The helical surface of the RsbRD N-terminal domain-containing protein from Acidobacteriota bacterium posed a problem of mixed chemistry. Acidic and basic side chains lay beside small polar residues and a group of aromatic rings, so a binder had to cover nonpolar surface while accommodating charges of both signs. The binder was a nanobody of 125 residues, mutated stepwise, with each design compared against the best so far, termed the template. All structures and outcomes were computed rather than measured, each mutation being judged by how a structure prediction model scored the interface.

Target sequence: MTEEIRRLLRNGQETIVRTWTEKVTADRRIHTDESLSYLQLVDHIPQIVEELHEALGESRAEAQMIMQGREHGRQRWRQGYELKEVVRELTLLRVTLVEFIEHYRGALTPRPPEELARSFHRINVFMDDEIYRTVEAYLDASGNPQSN

Starting nanobody, numbered sequentially along the chain: QVQLVESGGGSVQAGGSLRLSCAASGRLASLGVVAWFRQAPGKERENVAVIDLILERTYYAESVKGRFTISRDNAKNTVYLQMNSLKPEDTAVYYCAADRFGSRLYSLSSGYAYWGQGTQVTVSS

This is the structural model for those sequences.
Amino acid sequence: MTEEIRRLLRNGQETIVRTWTEKVTADRRIHTDESLSYLQLVDHIPQIVEELHEALGESRAEAQMIMQGREHGRQRWRQGYELKEVVRELTLLRVTLVEFIEHYRGALTPRPPEELARSFHRINVFMDDEIYRTVEAYLDASGNPQSN
Amino acid sequence: QVQLVESGGGSVQAGGSLRLSCAASGRLASLGVVAWFRQAPGKERENVAVIDLILERTYYAESVKGRFTISRDNAKNTVYLQMNSLKPEDTAVYYCAADRFGSRLYSLSSGYAYWGQGTQVTVSS
Repeated sequence: MTEEIRRLLRNGQETIVRTWTEKVTADRRIHTDESLSYLQLVDHIPQIVEELHEALGESRAEAQMIMQGREHGRQRWRQGYELKEVVRELTLLRVTLVEFIEHYRGALTPRPPEELARSFHRINVFMDDEIYRTVEAYLDASGNPQSN
Repeated sequence: QVQLVESGGGSVQAGGSLRLSCAASGRLASLGVVAWFRQAPGKERENVAVIDLILERTYYAESVKGRFTISRDNAKNTVYLQMNSLKPEDTAVYYCAADRFGSRLYSLSSGYAYWGQGTQVTVSS
């Protein structure tokens, strides 16, 4: 199950990022994207998807897994995003990932339902950590006290 | 918006070979599925071959299995249909079709959002 999902993510990385940009540009809660080029808009999102692919493997270097989210948070501050826009776009990334995997569920090897549920749980925990670290780095860049 | 352009059609004697190309205007890696369909005069359009780029799987109509091979070249943003051992009943207009995601309806035209204009293949006896 996990290896099949990792293969979907590897093969579908560009599809996922493209779908995400469409959701972001259509979302009424995000406006700062309107002044960005495609490369500026995607920023570190492709790398975050790659981190998820690696995190679902058997090597789990959590500290390294959050490095791209930190840089993304700093960059969104520099780009003039509001914090709520940063959270919203990452929530849309979670939605995009879940919908992508769900679309291909019927093609996966049949397994007990709890195996897929565990994979979604791992993806959600990853995204929670990524959002947390992105917000932390955004706030640090803005000068808000977050750490000592 | 993806534009698809077919090429490589033409006339060939029975038993011959042709290779069709389907060039995509955007990055092929952003598409989930590419298929070839064909339509002979007076007949319904039918699926010939499918490549699912996410699942890395291929599917073939029974009438062409073992004779046709679908493949991809990401660097050229192109999908190919290698057609060997051609028969007169393979005579048709061949269409390239694609979608961003794989469909449960691989064999149905409604599963594909993007279509080329077609290329004629004629196999003489």

In the starting model, CDR1 lay against target Glu14 and Thr15. CDR2 covered target Leu8, Asn11, Phe100, Tyr104 and Ala107, while CDR3 reached from target Thr15, Thr19 and Glu22 to the aromatic group of Phe100, His103 and Tyr104. Mutated positions below always belong to the nanobody.

Arg104Ser, in CDR3, left predicted affinity essentially unchanged. Neither side chain made a steady contact with the target, so the positive charge appeared dispensable. The starting nanobody remained the template.

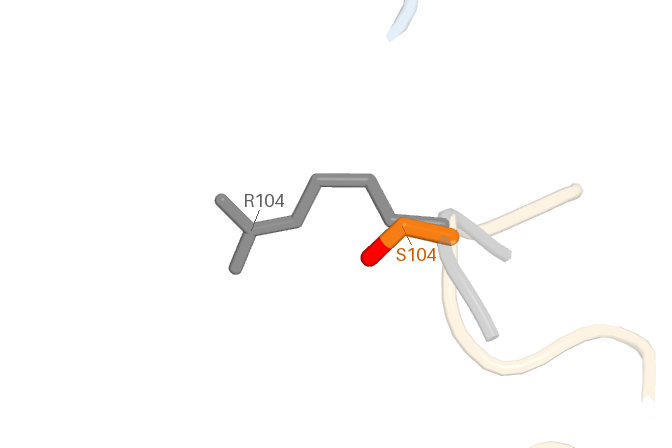
Arg104Ser, with no target residue near enough to draw; close-ups show old side chains in gray, new ones in orange and target residues in blue. Dashes in these pictures mark polar contacts in a single prediction; only those that persist from model to model count as bonds in the text.

Glu56Asp in CDR2, combined with Gly102Lys in CDR3, sent computed binding sharply down. Glu56 had rested against target Asn11, and the backbone of Gly102 had hydrogen-bonded to target His103 and Tyr104. The design could no longer be placed reliably on the target. Either the shortened acid or the long lysine at a close backbone contact could have been responsible.

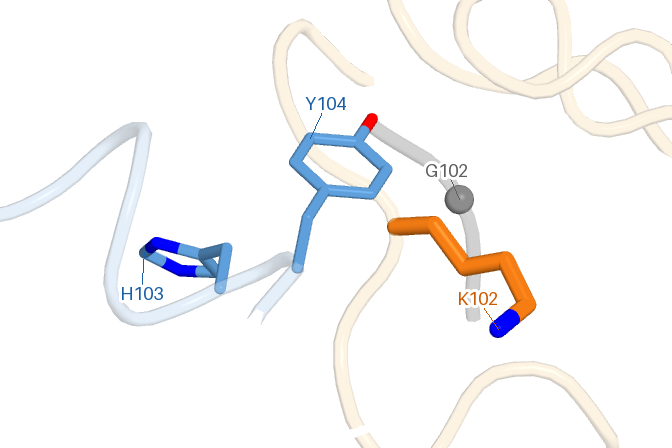
Gly102Lys beside target His103 and Tyr104.

The CDR1 mutation Gly32Ser was about level with the template by the score and was not retained. Both residues only grazed target Tyr104. Nanobody Glu56 gained a salt bridge to target Arg7, perhaps offsetting the loss of the nanobody's Arg100 bridge to target Glu22 and of backbone hydrogen bonds to target Thr15 and Tyr104.

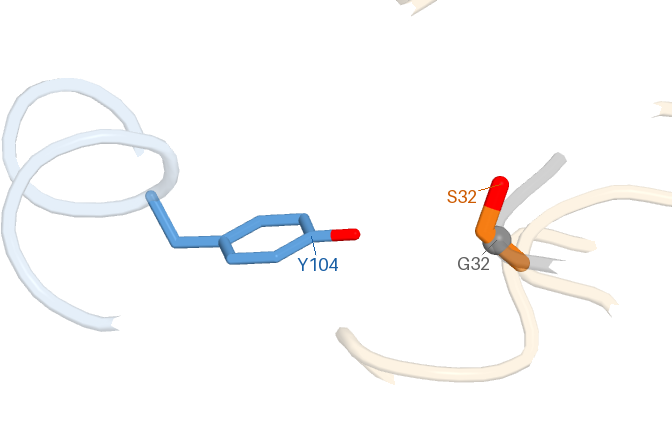
Gly32Ser near target Tyr104.

With Leu105Gly in CDR3, computed binding held steady and the template stood. The position had no lasting target contact before or after, consistent with the leucine contributing little to the interface.

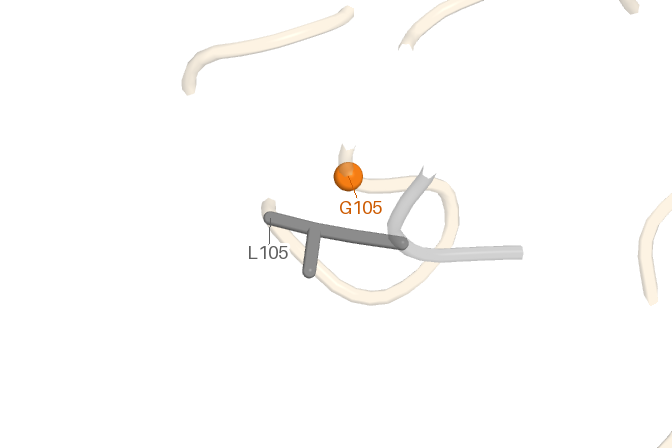
Leu105Gly, with no target residue within drawing range.

Gly102Asn gave a much lower predicted affinity. The glycine's backbone bonds to target His103 and Tyr104 gave way to a complex with no dependable orientation. Since this mutation was made alone, it showed that one added side chain here could unsettle the model. Glycine, being small and conformationally permissive, probably eased the loop's approach to the two rings.

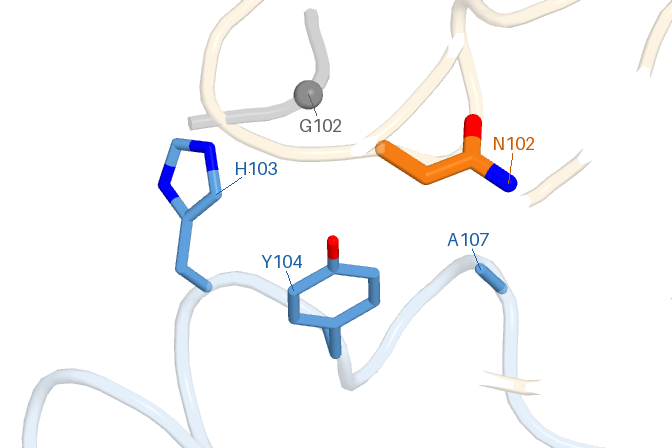
Gly102Asn with target His103, Tyr104 and Ala107.

The pair Gly32Leu and Phe101Leu was far inferior by the score. Gly32 had been marginal to the interface, whereas Phe101 in CDR3 had packed against target Thr15, Thr19, Phe100 and His103. No convincing binding mode remained. Leucine might have filled the ring's place poorly or crowded position 32, but the two effects could not be separated.

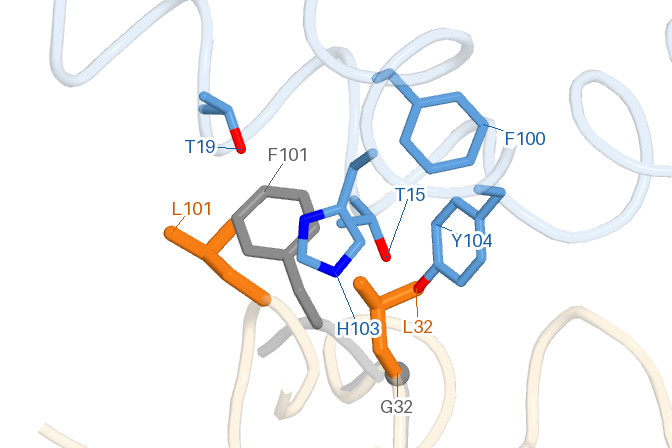
Phe101Leu and Gly32Leu laid onto the template's pose, with target Thr15, Thr19, Phe100, His103 and Tyr104.

Ser30Thr in CDR1, together with Ser110Glu in CDR3, raised predicted affinity, and this design became the template. Thr30 preserved the serine's backbone hydrogen bond to target Thr15 and added packing against target Glu14, plausibly helped by its extra methyl group. Position 110 stayed clear of the target, although an indirect contribution could not be excluded.

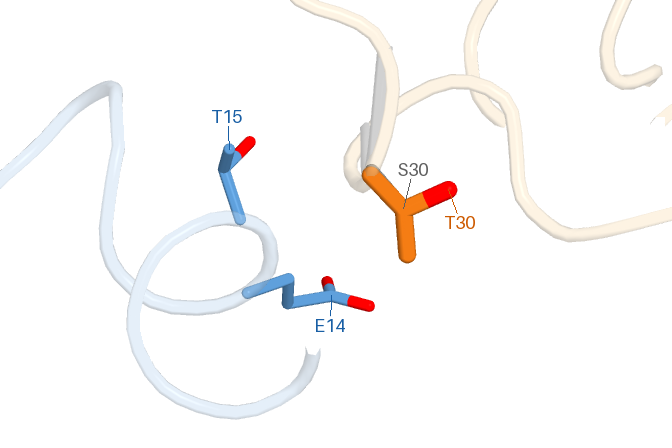
Ser30Thr beside target Glu14 and Thr15.

Computed binding went down with Arg27Lys in CDR1. The arginine had both packed against target Glu14 and formed a salt bridge with it. Lysine scarcely reached that residue, and nanobody Thr30 also lost its packing there. Positive charge alone thus seemed insufficient, the longer reach and broad guanidinium group of arginine being better suited to the carboxylate.

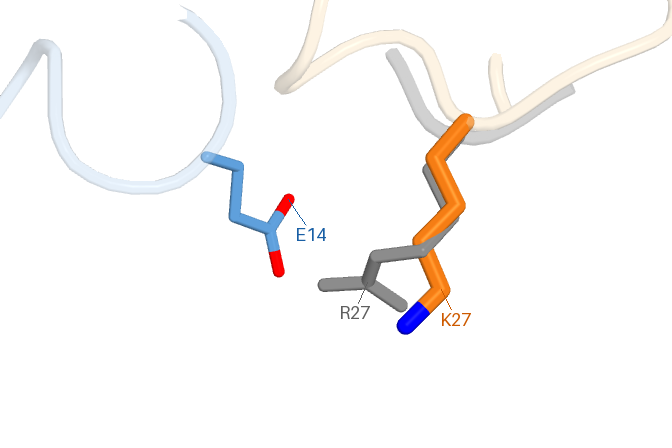
Arg27Lys facing target Glu14.

Glu56Ala was greatly inferior by the score. In the current template, Glu56 lay against target Arg7 and Asn11 and formed a salt bridge with the former. Alanine offered neither the charge nor the length for these contacts, and the model found no secure placement, suggesting that the glutamate helped anchor CDR2.

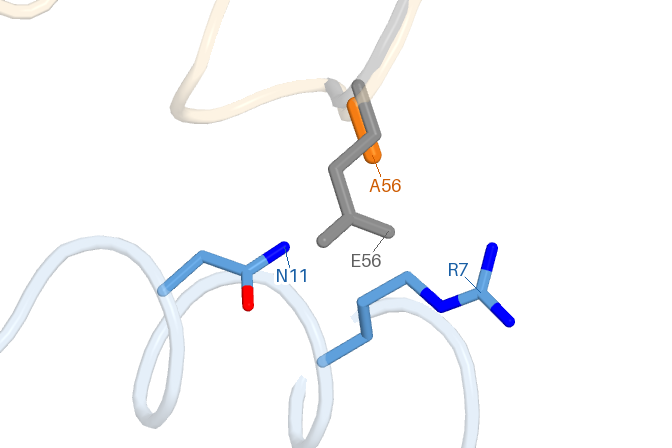
Glu56Ala with target Arg7 and Asn11.

For Leu55Gln with Glu56Asp, predicted affinity was again much lower, and the pose became uncertain. Leu55 had packed on target Tyr104 and Ala107 while its backbone bonded to target Arg7. Glutamine brought a polar amide to this largely nonpolar patch, and aspartate shortened the acid that had paired with Arg7. Either was a plausible cause.

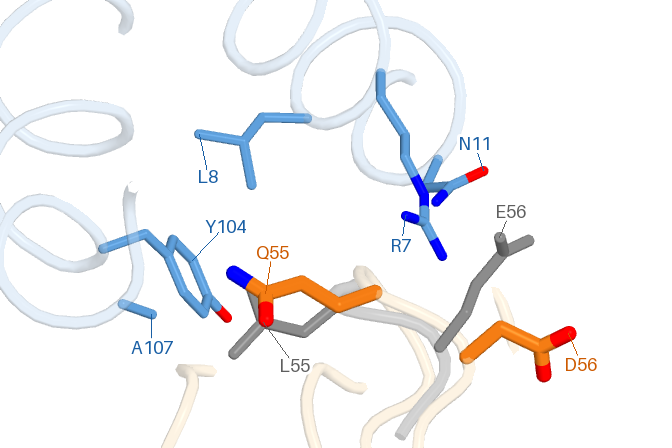
Leu55Gln and Glu56Asp laid onto the template's pose, with target Arg7, Leu8, Asn11, Tyr104 and Ala107.

The reversion Thr30Ser, accompanied by Leu105Asp, made no appreciable difference to computed binding, and the template kept Thr30 and Leu105. Serine now both packed on target Glu14 and retained the backbone bond to target Thr15, while position 105 remained out of contact. This weakened the case that the threonine methyl explained the earlier gain.

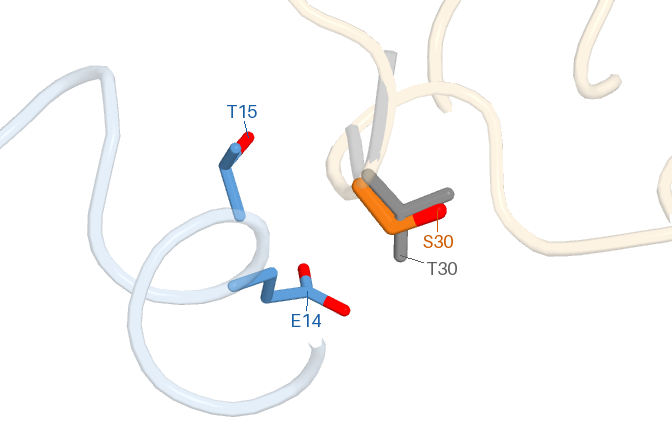
Thr30Ser next to target Glu14 and Thr15.

Leu53Gln, in CDR2, was superior by the score and was carried forward. Leucine had only brushed target Asn11, whereas the glutamine formed a backbone hydrogen bond to it. Nanobody Ile54 gained packing on target Gly12 and Thr15, and nanobody Phe101 on target Tyr104. In exchange, the nanobody lost Arg27's packing on target Glu14, and the hydrogen bonds from Ala29 to target Thr15 and from Arg57 to target Ala107. The benefit may therefore have come from a reseating of the loops more than from the amide itself.

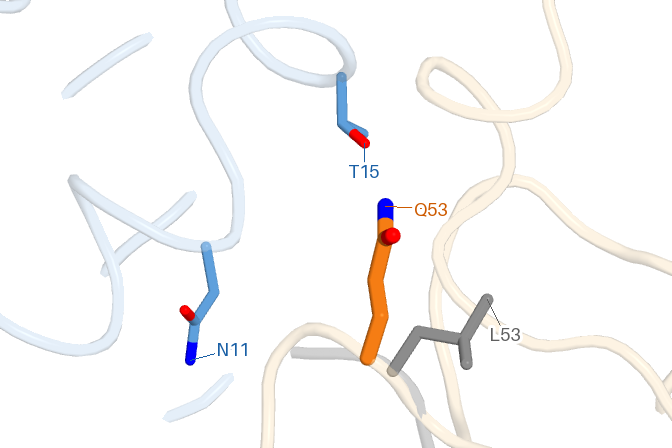
Leu53Gln with target Asn11 and Thr15.

Predicted affinity was higher with the CDR3 pair Phe101Met and Ser103Thr, which entered the template together. Methionine gave up the phenylalanine's contact with target Thr15 but still packed on target Phe100, His103 and Tyr104, as suits a flexible, polarizable side chain among rings. Thr103 lightly touched target His103, where serine had made no steady contact, and nanobody Glu56 gained a salt bridge to target Arg10. Neither mutation could be credited separately.

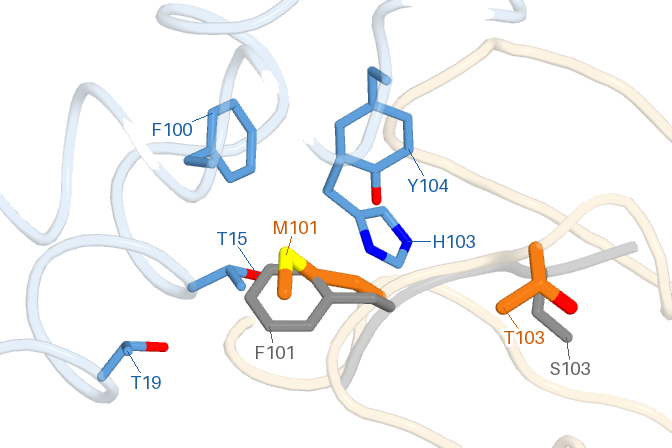
Phe101Met and Ser103Thr with target Thr15, Thr19, Phe100, His103 and Tyr104.

Gln53Ser with the CDR3 charge reversal Arg100Asp drove computed binding far down. Position 53 touched target Asn11 only faintly in both models. Arg100 had packed on target Thr15 and Arg18 and bridged to target Glu22, despite the like charge of Arg18. Aspartate inverted this arrangement, pairing with Arg18 while lying near Glu22, and lost the packing. Nanobody Met101 gained contact with target Thr15, but Arg27 and Ala29 lost their hold on target Glu14, and Ile54 on target Gly12. The new ion pair evidently did not compensate, though Ser53 may have shared responsibility.

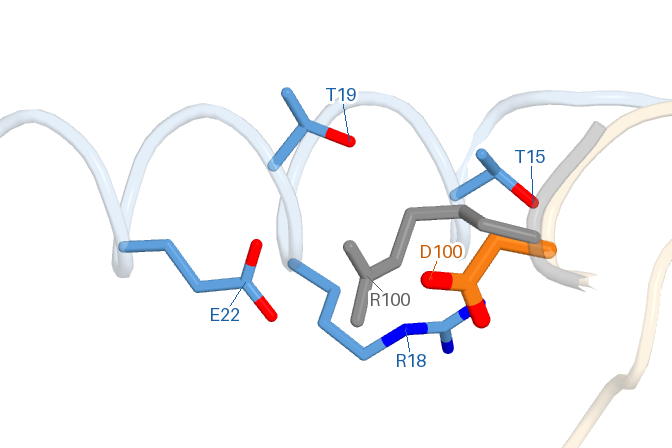
Arg100Asp among target Thr15, Arg18, Thr19 and Glu22.

The design carrying Arg27Gly and Gly102Asp was inferior by the score. Glycine at 27 abolished the salt bridge to target Glu14, and nanobody Glu56 lost its bridge to target Arg10. Asp102, however, kept both backbone bonds, added a hydrogen bond to target His103 and packed on target Tyr104. Position 102 could therefore accommodate a side chain in this template, and the decline may have owed more to the missing arginine.

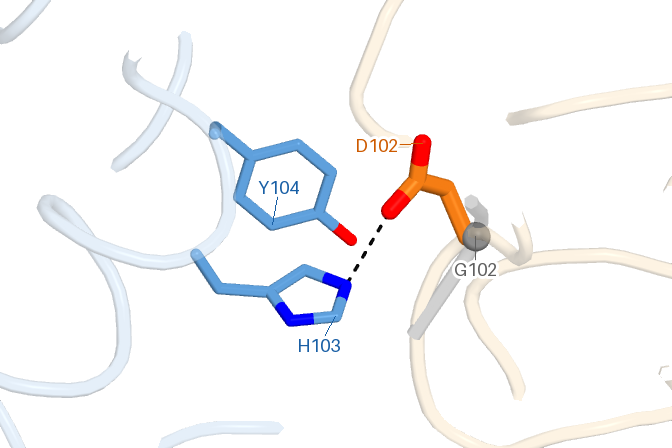
Gly102Asp against target His103 and Tyr104.

Leu31Ala, in CDR1, lowered predicted affinity greatly. The leucine had made only slight contact with target Thr15, and alanine made similarly slight contact with target Glu14. Yet nanobody Arg27 lost its bridge to Glu14, and Thr30 lost both its bond to Thr15 and its packing on target Arg18. New backbone bonds from nanobody Arg100 and Met101 did not make up the deficit. Leu31 probably supported the loop shape that presented its neighbors to the target.

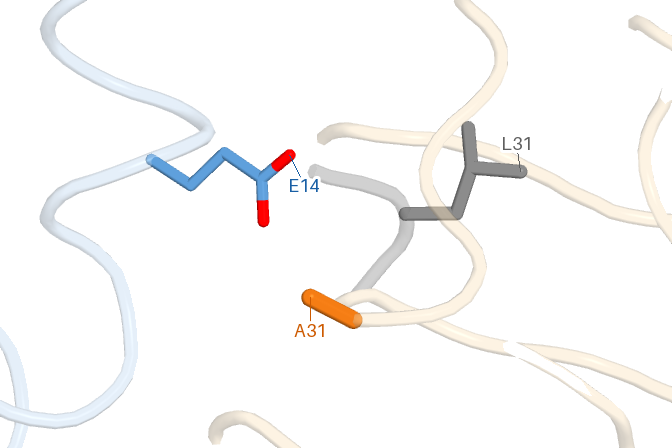
Leu31Ala near target Glu14, with the template nanobody laid onto the new pose.

Computed binding went up with Leu108Asn in CDR3, and the mutation was adopted. Neither residue contacted the target steadily, and the only addition was packing of nanobody Arg100 on target Thr19. The contacts did not fully explain the gain, which may have reflected a subtle adjustment of the loop.

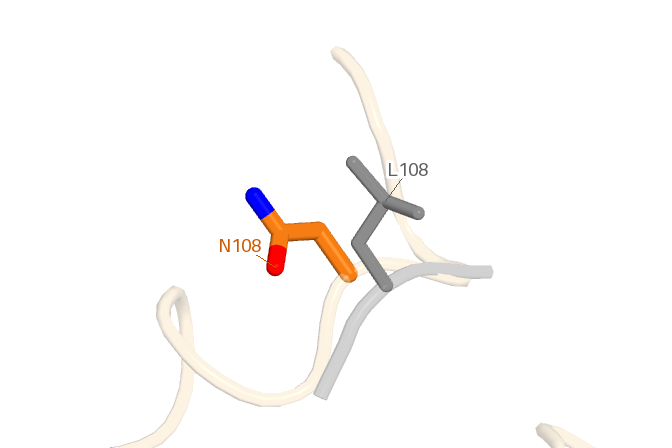
Leu108Asn, with no target residue close enough to appear.

This design was the best overall, with a confidently modelled interface and a predicted affinity far higher than that of the starting nanobody. It carried Ser30Thr, Leu53Gln, Phe101Met, Ser103Thr, Leu108Asn and Ser110Glu.

Final sequence: QVQLVESGGGSVQAGGSLRLSCAASGRLATLGVVAWFRQAPGKERENVAVIDQILERTYYAESVKGRFTISRDNAKNTVYLQMNSLKPEDTAVYYCAADRMGTRLYSNSEGYAYWGQGTQVTVSS

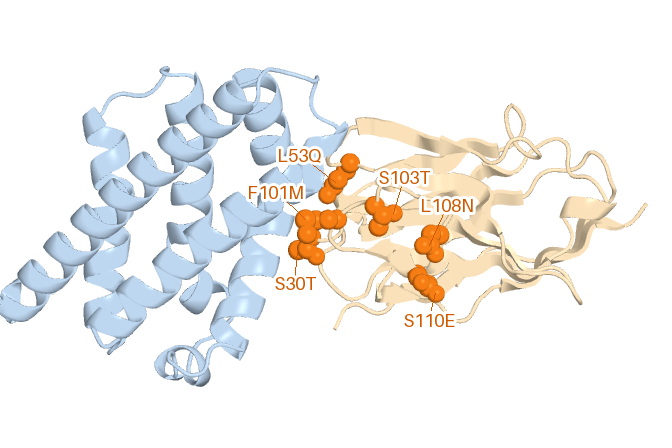
The whole final complex, with the target in pale blue, the nanobody in pale orange and side chains differing from the start as orange spheres.

Taken together, the predictions favored long charged side chains around a nonpolar center. The nanobody's Arg27 paired with target Glu14, its Glu56 with target Arg7, and its Arg100 with target Glu22. At the center, nanobody Leu55 and Met101 covered the target's aromatic group and Ala107, alongside Ile54, which bonded to target Asn11 and packed widely but was never varied. Backbone hydrogen bonds came from a small hydroxyl residue at nanobody position 30, to target Thr15, and from glycine at 102, to target His103 and Tyr104. Leu31, Gln53 and Asn108 were preferred despite little direct contact, while positions 104 and 105 tolerated the substitutions tried. The predictions argued against shortening or removing the three charged side chains, trimming Leu31, or placing asparagine at 102. With less certainty, because they arose only in paired mutations, they also disfavored an acid at 100, a polar residue at 55, lysine at 102 and leucine at 32 or 101.